Researcher: The surface this nanobody covers, on a bacterial DUF5615 domain-containing protein, spans a strand, parts of helices and loops, and the chain's C-terminal end.

The target sequence is: MSLRIYLDDCAFSYRLRQLLQAAGHEVQIPGEADPPLTGAADDSHFAYARETAQAILTYNPTDFLHLHKLTPDHPGILAVYQDNDPSRDMTYADIVRAIANLENTITSVVGGFWILNAYQW

The starting nanobody, numbered sequentially, is: QVQLQESGGGLVQAGGSLRLSCTTSGFSSDPIAESWFRQAPGEEREFVGAIYWKFDYADYADSVKGRFTISRDNAKNTFYLQMNSLKTEDTAVYYCAARGDDPYSSGRYKDYWGQGTQVTVSS

Modelled complex:
Amino acid sequence: MSLRIYLDDCAFSYRLRQLLQAAGHEVQIPGEADPPLTGAADDSHFAYARETAQAILTYNPTDFLHLHKLTPDHPGILAVYQDNDPSRDMTYADIVRAIANLENTITSVVGGFWILNAYQW
Amino acid sequence: QVQLQESGGGLVQAGGSLRLSCTTSGFSSDPIAESWFRQAPGEEREFVGAIYWKFDYADYADSVKGRFTISRDNAKNTFYLQMNSLKTEDTAVYYCAARGDDPYSSGRYKDYWGQGTQVTVSS
């Protein structure tokens, strides 16, 4: 399965985008929004992803869980929890694998708040 | 040394309920995720659900949504799978799993698994 994925500012990485694209996903970054959303607040990224029917990938699970509870009607939230410890944090390859595992578990990411850390099997 | 042990499996009639427990020990810190999987004979192991204790939030596979609930008791180092409205299709060996670290892993998160407990749902 392929997704349309918007990377928020905290998750934005050209290397992560390349790996997600190689896995068959369409990926947009904040600088490609019209107008560009580089540096915008989390709710602006969330609103944009909703408007454009894109799942949003974020490293800020706390703020996006709050947004999910306020506005459950969205294309999907893919959250990554990071400890700021490279020995514990998900690598970009881990994120790609977790998305593939999630897709094998559910029929659609739409409307869900998905913490990818639990899908690294 | 990390250990996970399931308990509470058994025979139950369709429409009934059963609660599985998973007791954990040996982690250096609380696991980031605690999950349940199941495997029926001749099938691949499938994800049932996970709880992210840090956020008090749980995800479930479509096949069990609304019927199964995962919960946690931090004081007992135990997490649970409450299974309601059981169907014969739920018959499987159920495994608990957790992602965390131990004193000997140098801080790297790993997946740890229990040995499994049989759940049989009769018609």

Modeller: Every structure and binding effect here is a prediction, not a measurement. Initially, CDR2 lies over target Y81 and the F113 to I115 strand, framework aromatics cover target W121, and CDR3 reaches target R88 and Q120.

Researcher: What does F55T + G107R do, in CDR2 and CDR3?

Modeller: That mutant is predicted to bind much more weakly. F55 originally rests against target P61, Y81 and I115, while the G107 backbone hydrogen-bonds to target R88. No reliable pose emerges, and neither substitution can be blamed alone.

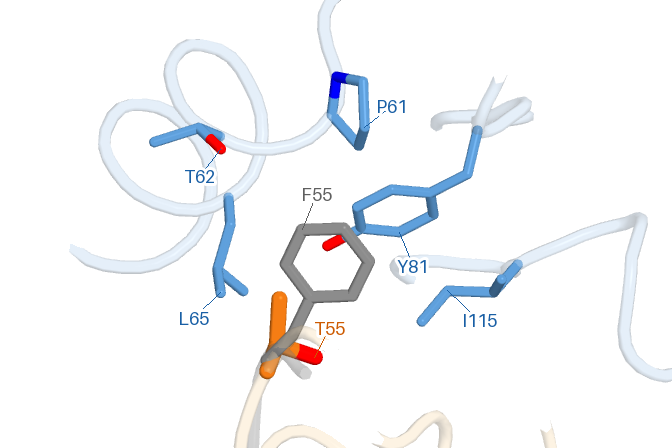
F55T is shown near target P61, Y81 and I115, with the old side chain gray, the new one orange and target residues blue. These views use one predicted model apiece and draw its polar contacts as dashes; the description keeps to bonds found in a majority of the models.

Researcher: And K54I, in CDR2?

Modeller: It comes out far behind the start in the prediction. K54 lies against target Y81, and the mutant cannot be placed with confidence. A long, flexible side chain may suit that ring better than a branched one.

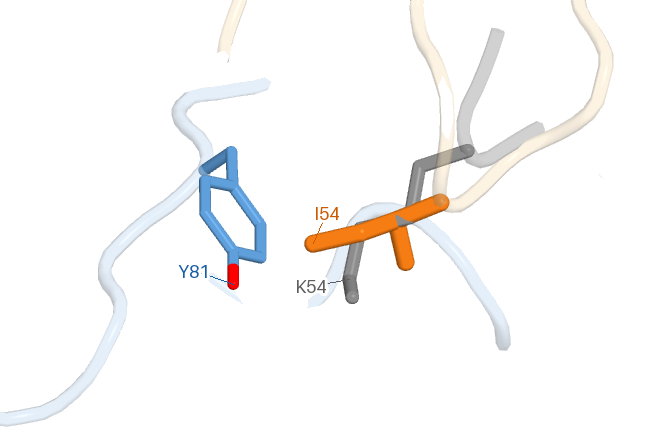
K54I is shown beside target Y81.

Researcher: What about F55L with a CDR3 substitution, F55L + D101S?

Modeller: Predicted binding is much weaker. The pair removes both the ring facing target Y81 and D101's salt bridge to target R88. Without a trustworthy pose, the cause stays open.

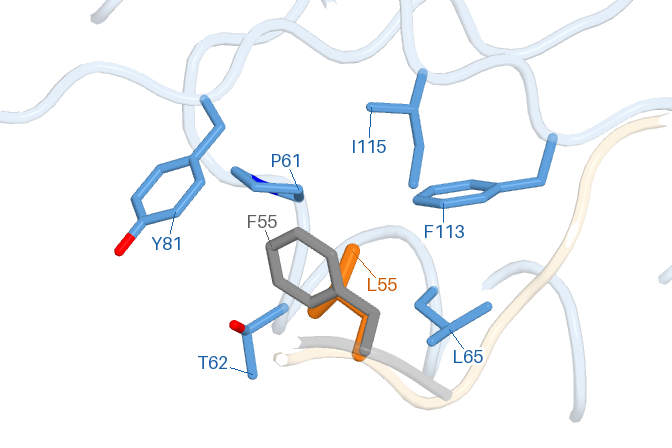
F55L is shown among target P61, L65, Y81 and I115.

Researcher: How does K54V fare?

Modeller: It comes out behind in the prediction, again with an uncertain placement. Valine, like isoleucine, is uncharged and branches near the backbone, so it may replace lysine poorly beside target Y81.

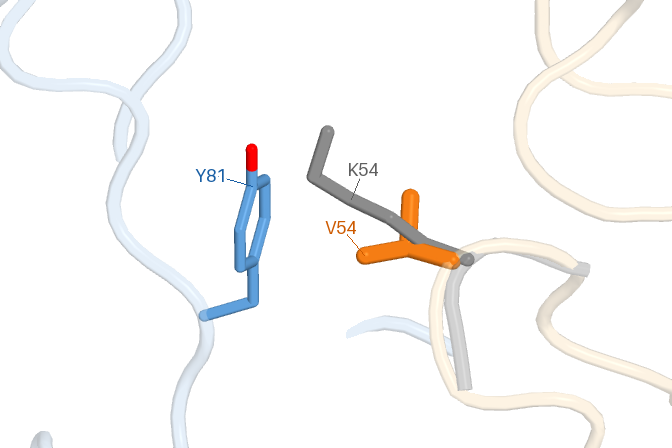
K54V is shown next to target Y81.

Researcher: And Y52F, also in CDR2?

Modeller: This mutant is predicted to bind more tightly and becomes the current lead. Y52 hydrogen-bonds to the target's I115 backbone and contacts its I115 and A118. F52 gives up that bond and nestles against target Y81, I115 and N117, while binder F55 gains target T62 and binder Y57 gains target I115. Dropping the hydroxyl plausibly lets the ring settle into this largely nonpolar patch.

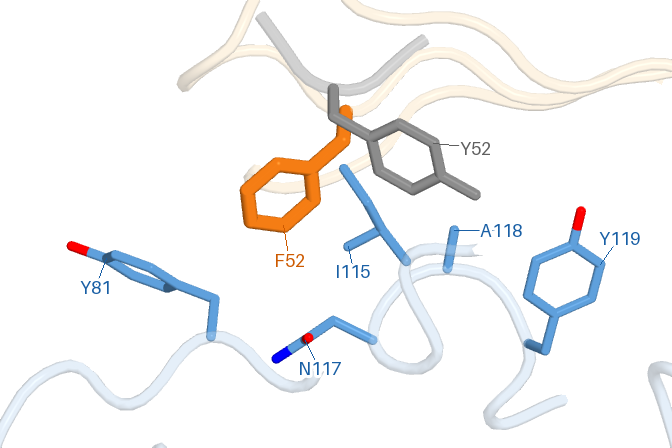
Y52F is shown with target Y81, I115, N117 and A118.

Researcher: What does K54V do on that background?

Modeller: It is predicted to bind more weakly than the current lead. Valine keeps the contact with target Y81, and binder Y109 adds a hydrogen bond to target R88, so the contacts don't explain the loss.

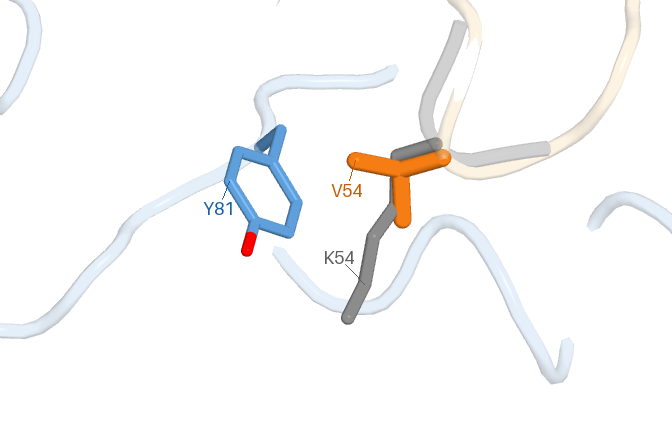
K54V is shown alongside target Y81.

Researcher: What about S106G, in CDR3?

Modeller: The prediction is essentially unchanged. Serine only grazes target S87 and glycine makes no lasting contact, although binder I32 loses target Y81. The current lead stays.

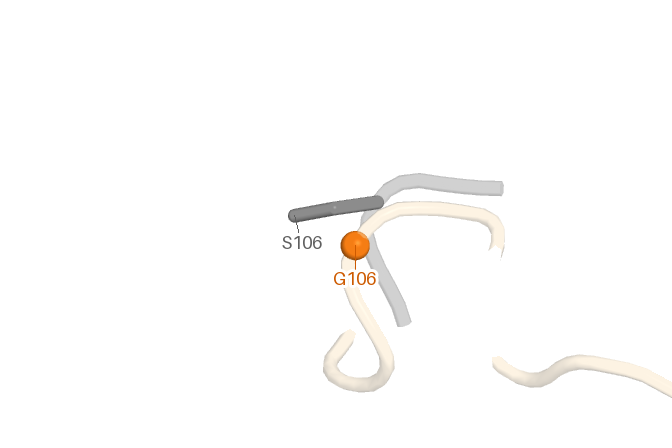
S106G is shown with no target residue near enough to draw.

Researcher: And K110P, further along that loop?

Modeller: It falls behind in the prediction. K110 has no stable target contact, and proline merely brushes target Q120. CDR2 shifts, however: F52, F55 and Y57 lose target Y81, T62 and I115 respectively, while F52 gains target A118 and D59 bonds to the target's I115 backbone. Proline's rigidity may alter how the nanobody sits.

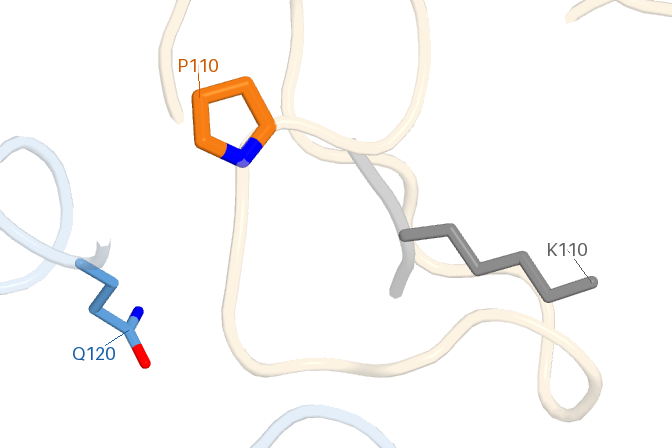
K110P is shown near target Q120, with the old binder laid onto the new pose.

Researcher: How about its neighbour, D111L?

Modeller: That comes out ahead in the prediction and joins Y52F in the current lead. Both side chains only skim target Q120 and W121. Binder R99 gains a hydrogen bond to the target's Q120 backbone, while Y57 loses target I115 and G107 loses its bond to target R88. An uncharged, greasy residue may be better suited beside tryptophan, though direct contact changes little.

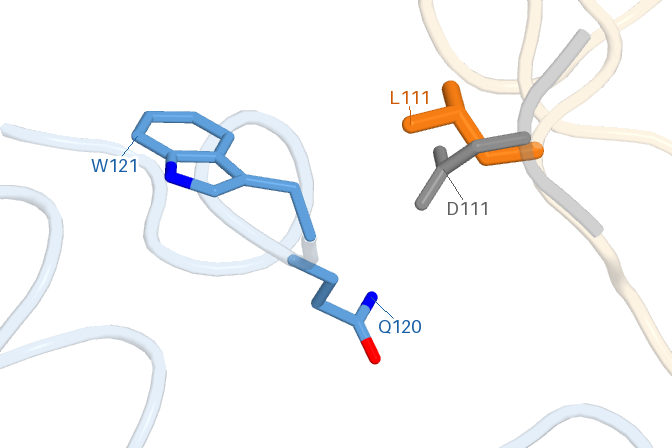
D111L is shown beside target Q120 and W121.

Researcher: What does R99Y + G107H do in CDR3?

Modeller: The pair is predicted to bind more weakly. Tyrosine contacts target N117 and Q120 and hydrogen-bonds to the latter, but lacks arginine's bond to its backbone. Histidine trades G107's backbone bond, here to target S87, for glancing contacts with target S87 and R88. Either loss could matter.

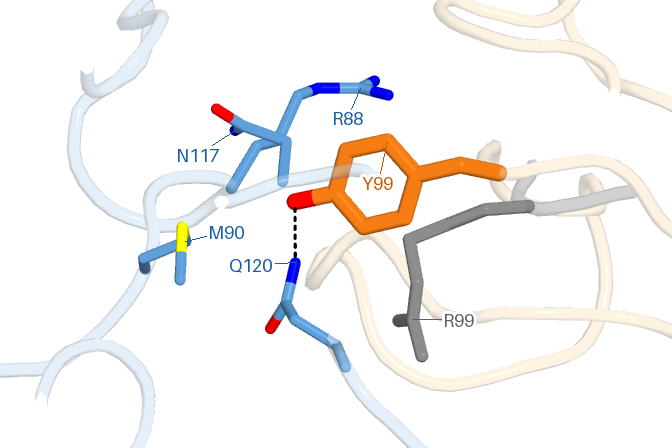
R99Y is shown with target R88, N117 and Q120.

Researcher: And S29N + Y109F, in CDR1 and CDR3?

Modeller: It comes out level in the prediction and is not kept. Either residue at binder position 29 scarcely reaches target R88, and either ring at 109 leans on that arginine, suggesting the tyrosine hydroxyl is dispensable.

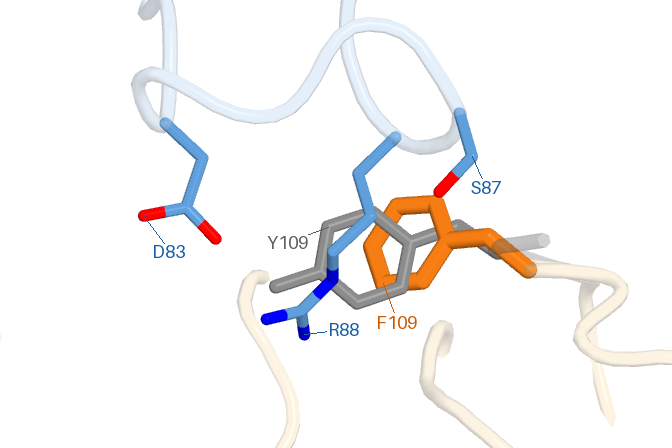
Y109F is shown near target D83, S87 and R88.

Researcher: What about R108K, in CDR3?

Modeller: Predicted binding holds steady, and R108 stays. Lysine preserves the positive charge and makes fuller contact with target S87, to no evident benefit.

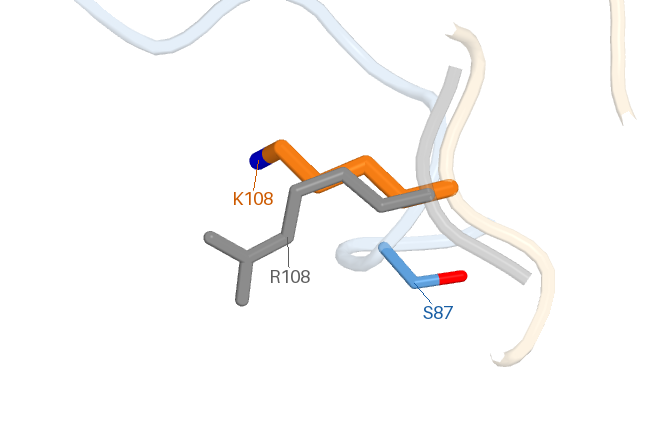
R108K is shown beside target S87.

Researcher: Back in CDR2, how does F55L + D59F fare?

Modeller: It is predicted to bind more tightly, and both substitutions enter the current lead. L55 keeps target P61 and exchanges target T62 and Y81 for L65 and F113. D59 contacts target W114 and hydrogen-bonds to target Y119, whereas F59 spreads across the target's W114, I115, A118 and Y119. Binder D62 and G107 also gain backbone hydrogen bonds, to target T105 and R88 respectively. A ring probably suits that hydrophobic patch better than a carboxylate, but this mutant cannot apportion the credit.

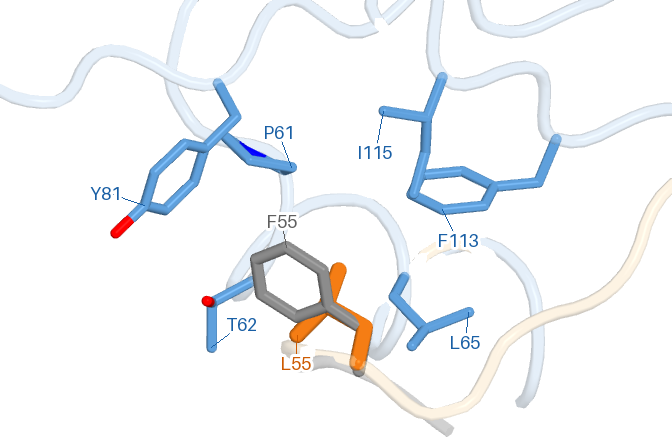
F55L is shown among target P61, L65, Y81 and F113.

Researcher: And D101Y + G107E, in CDR3?

Modeller: The prediction hardly moves, so the current lead stands. D101's salt bridge and G107's backbone bond to target R88 both vanish, and neither replacement holds a contact. Binder S29 picks up a hydrogen bond to that arginine, which may compensate, or these polar links may simply contribute little.

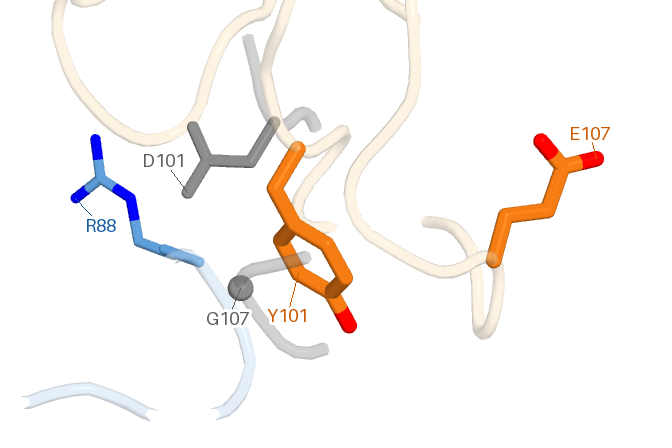
D101Y + G107E is shown with target R88.

Researcher: What about R99P + Y109N, in the same loop?

Modeller: This mutant comes out far behind in the prediction. R99 bonds to and lies against target Q120, while Y109 bonds to target D83 and rests on target R88. Neither replacement engages the target steadily, and binder A33 and D62 also lose contacts. Lost packing, a proline-distorted loop or both could be responsible.

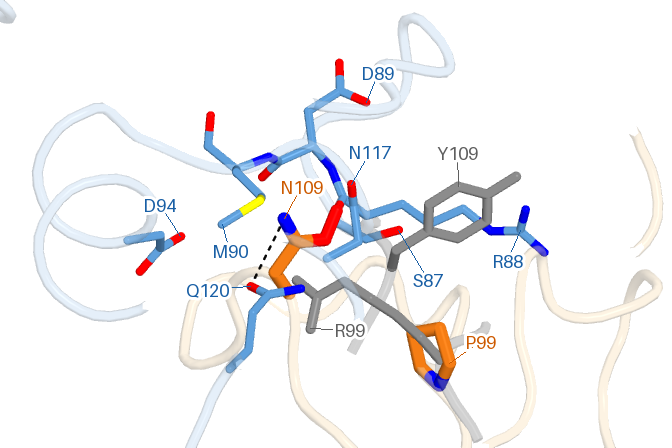
R99P + Y109N is shown near target R88, N117 and Q120, with the old binder laid onto the new pose.

Researcher: How does L55F + F59Y compare?

Modeller: It is predicted to bind about as tightly, and the current lead is retained. F55 regains target T62, Y81 and I115 in place of L55's contact with target F113. Y59 covers the same patch as F59 and adds hydrogen bonds to the target's F113 and I115 backbone. Since this mutant differs from the previous lead only by D59Y, an aromatic at 59 likely explains much of the earlier gain.

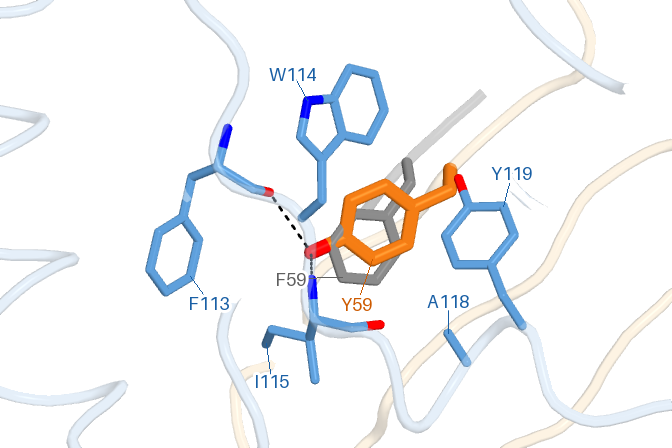
F59Y is shown with target F113, W114, I115, A118 and Y119.

Researcher: And A50I, at the start of CDR2?

Modeller: Much weaker binding is predicted. Alanine just reaches target A118, and isoleucine yields no dependable pose. There may be too little room for a bulkier side chain.

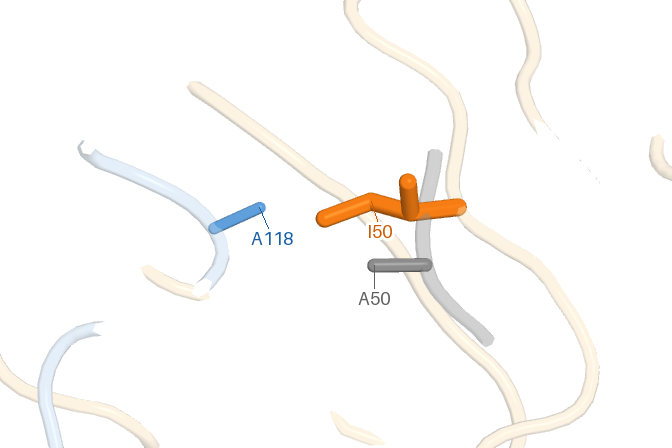
A50I is shown beside target A118.

Researcher: Which design is best overall?

Modeller: Y52F + F55L + D59F + D111L, which is predicted to bind much more tightly than the start, with a confidently modelled interface.

Its sequence is: QVQLQESGGGLVQAGGSLRLSCTTSGFSSDPIAESWFRQAPGEEREFVGAIFWKLDYAFYADSVKGRFTISRDNAKNTFYLQMNSLKTEDTAVYYCAARGDDPYSSGRYKLYWGQGTQVTVSS

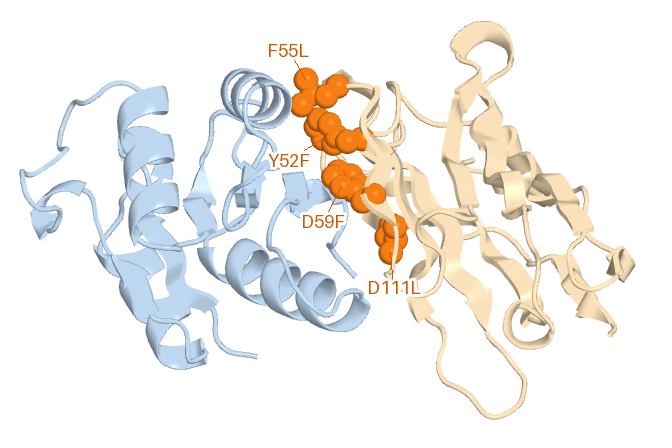
The whole final complex is shown with the target pale blue, the binder pale orange and side chains that differ from the start as orange spheres.

Researcher: So what does this target want from a binder?

Modeller: The predictions favor hydrophobic coverage of the target's F113 to Y119 stretch and nearby P61, L65 and Y81. On the binder, that means phenylalanine at 52, leucine or phenylalanine at 55, and an aromatic at 59, alongside Y57. In the final model, binder F37, F47 and L111 surround target W121, and binder D62 hydrogen-bonds to target T105 and T107, though the framework positions are untested.

They also favor keeping the binder's small A50 and its K54 and, less certainly, R99 and a ring at 109. Binder positions 29, 101, 106 and 108 appear more tolerant. They disfavor bulk at 50, branched hydrophobic residues at 54, and proline at 110 and possibly 99.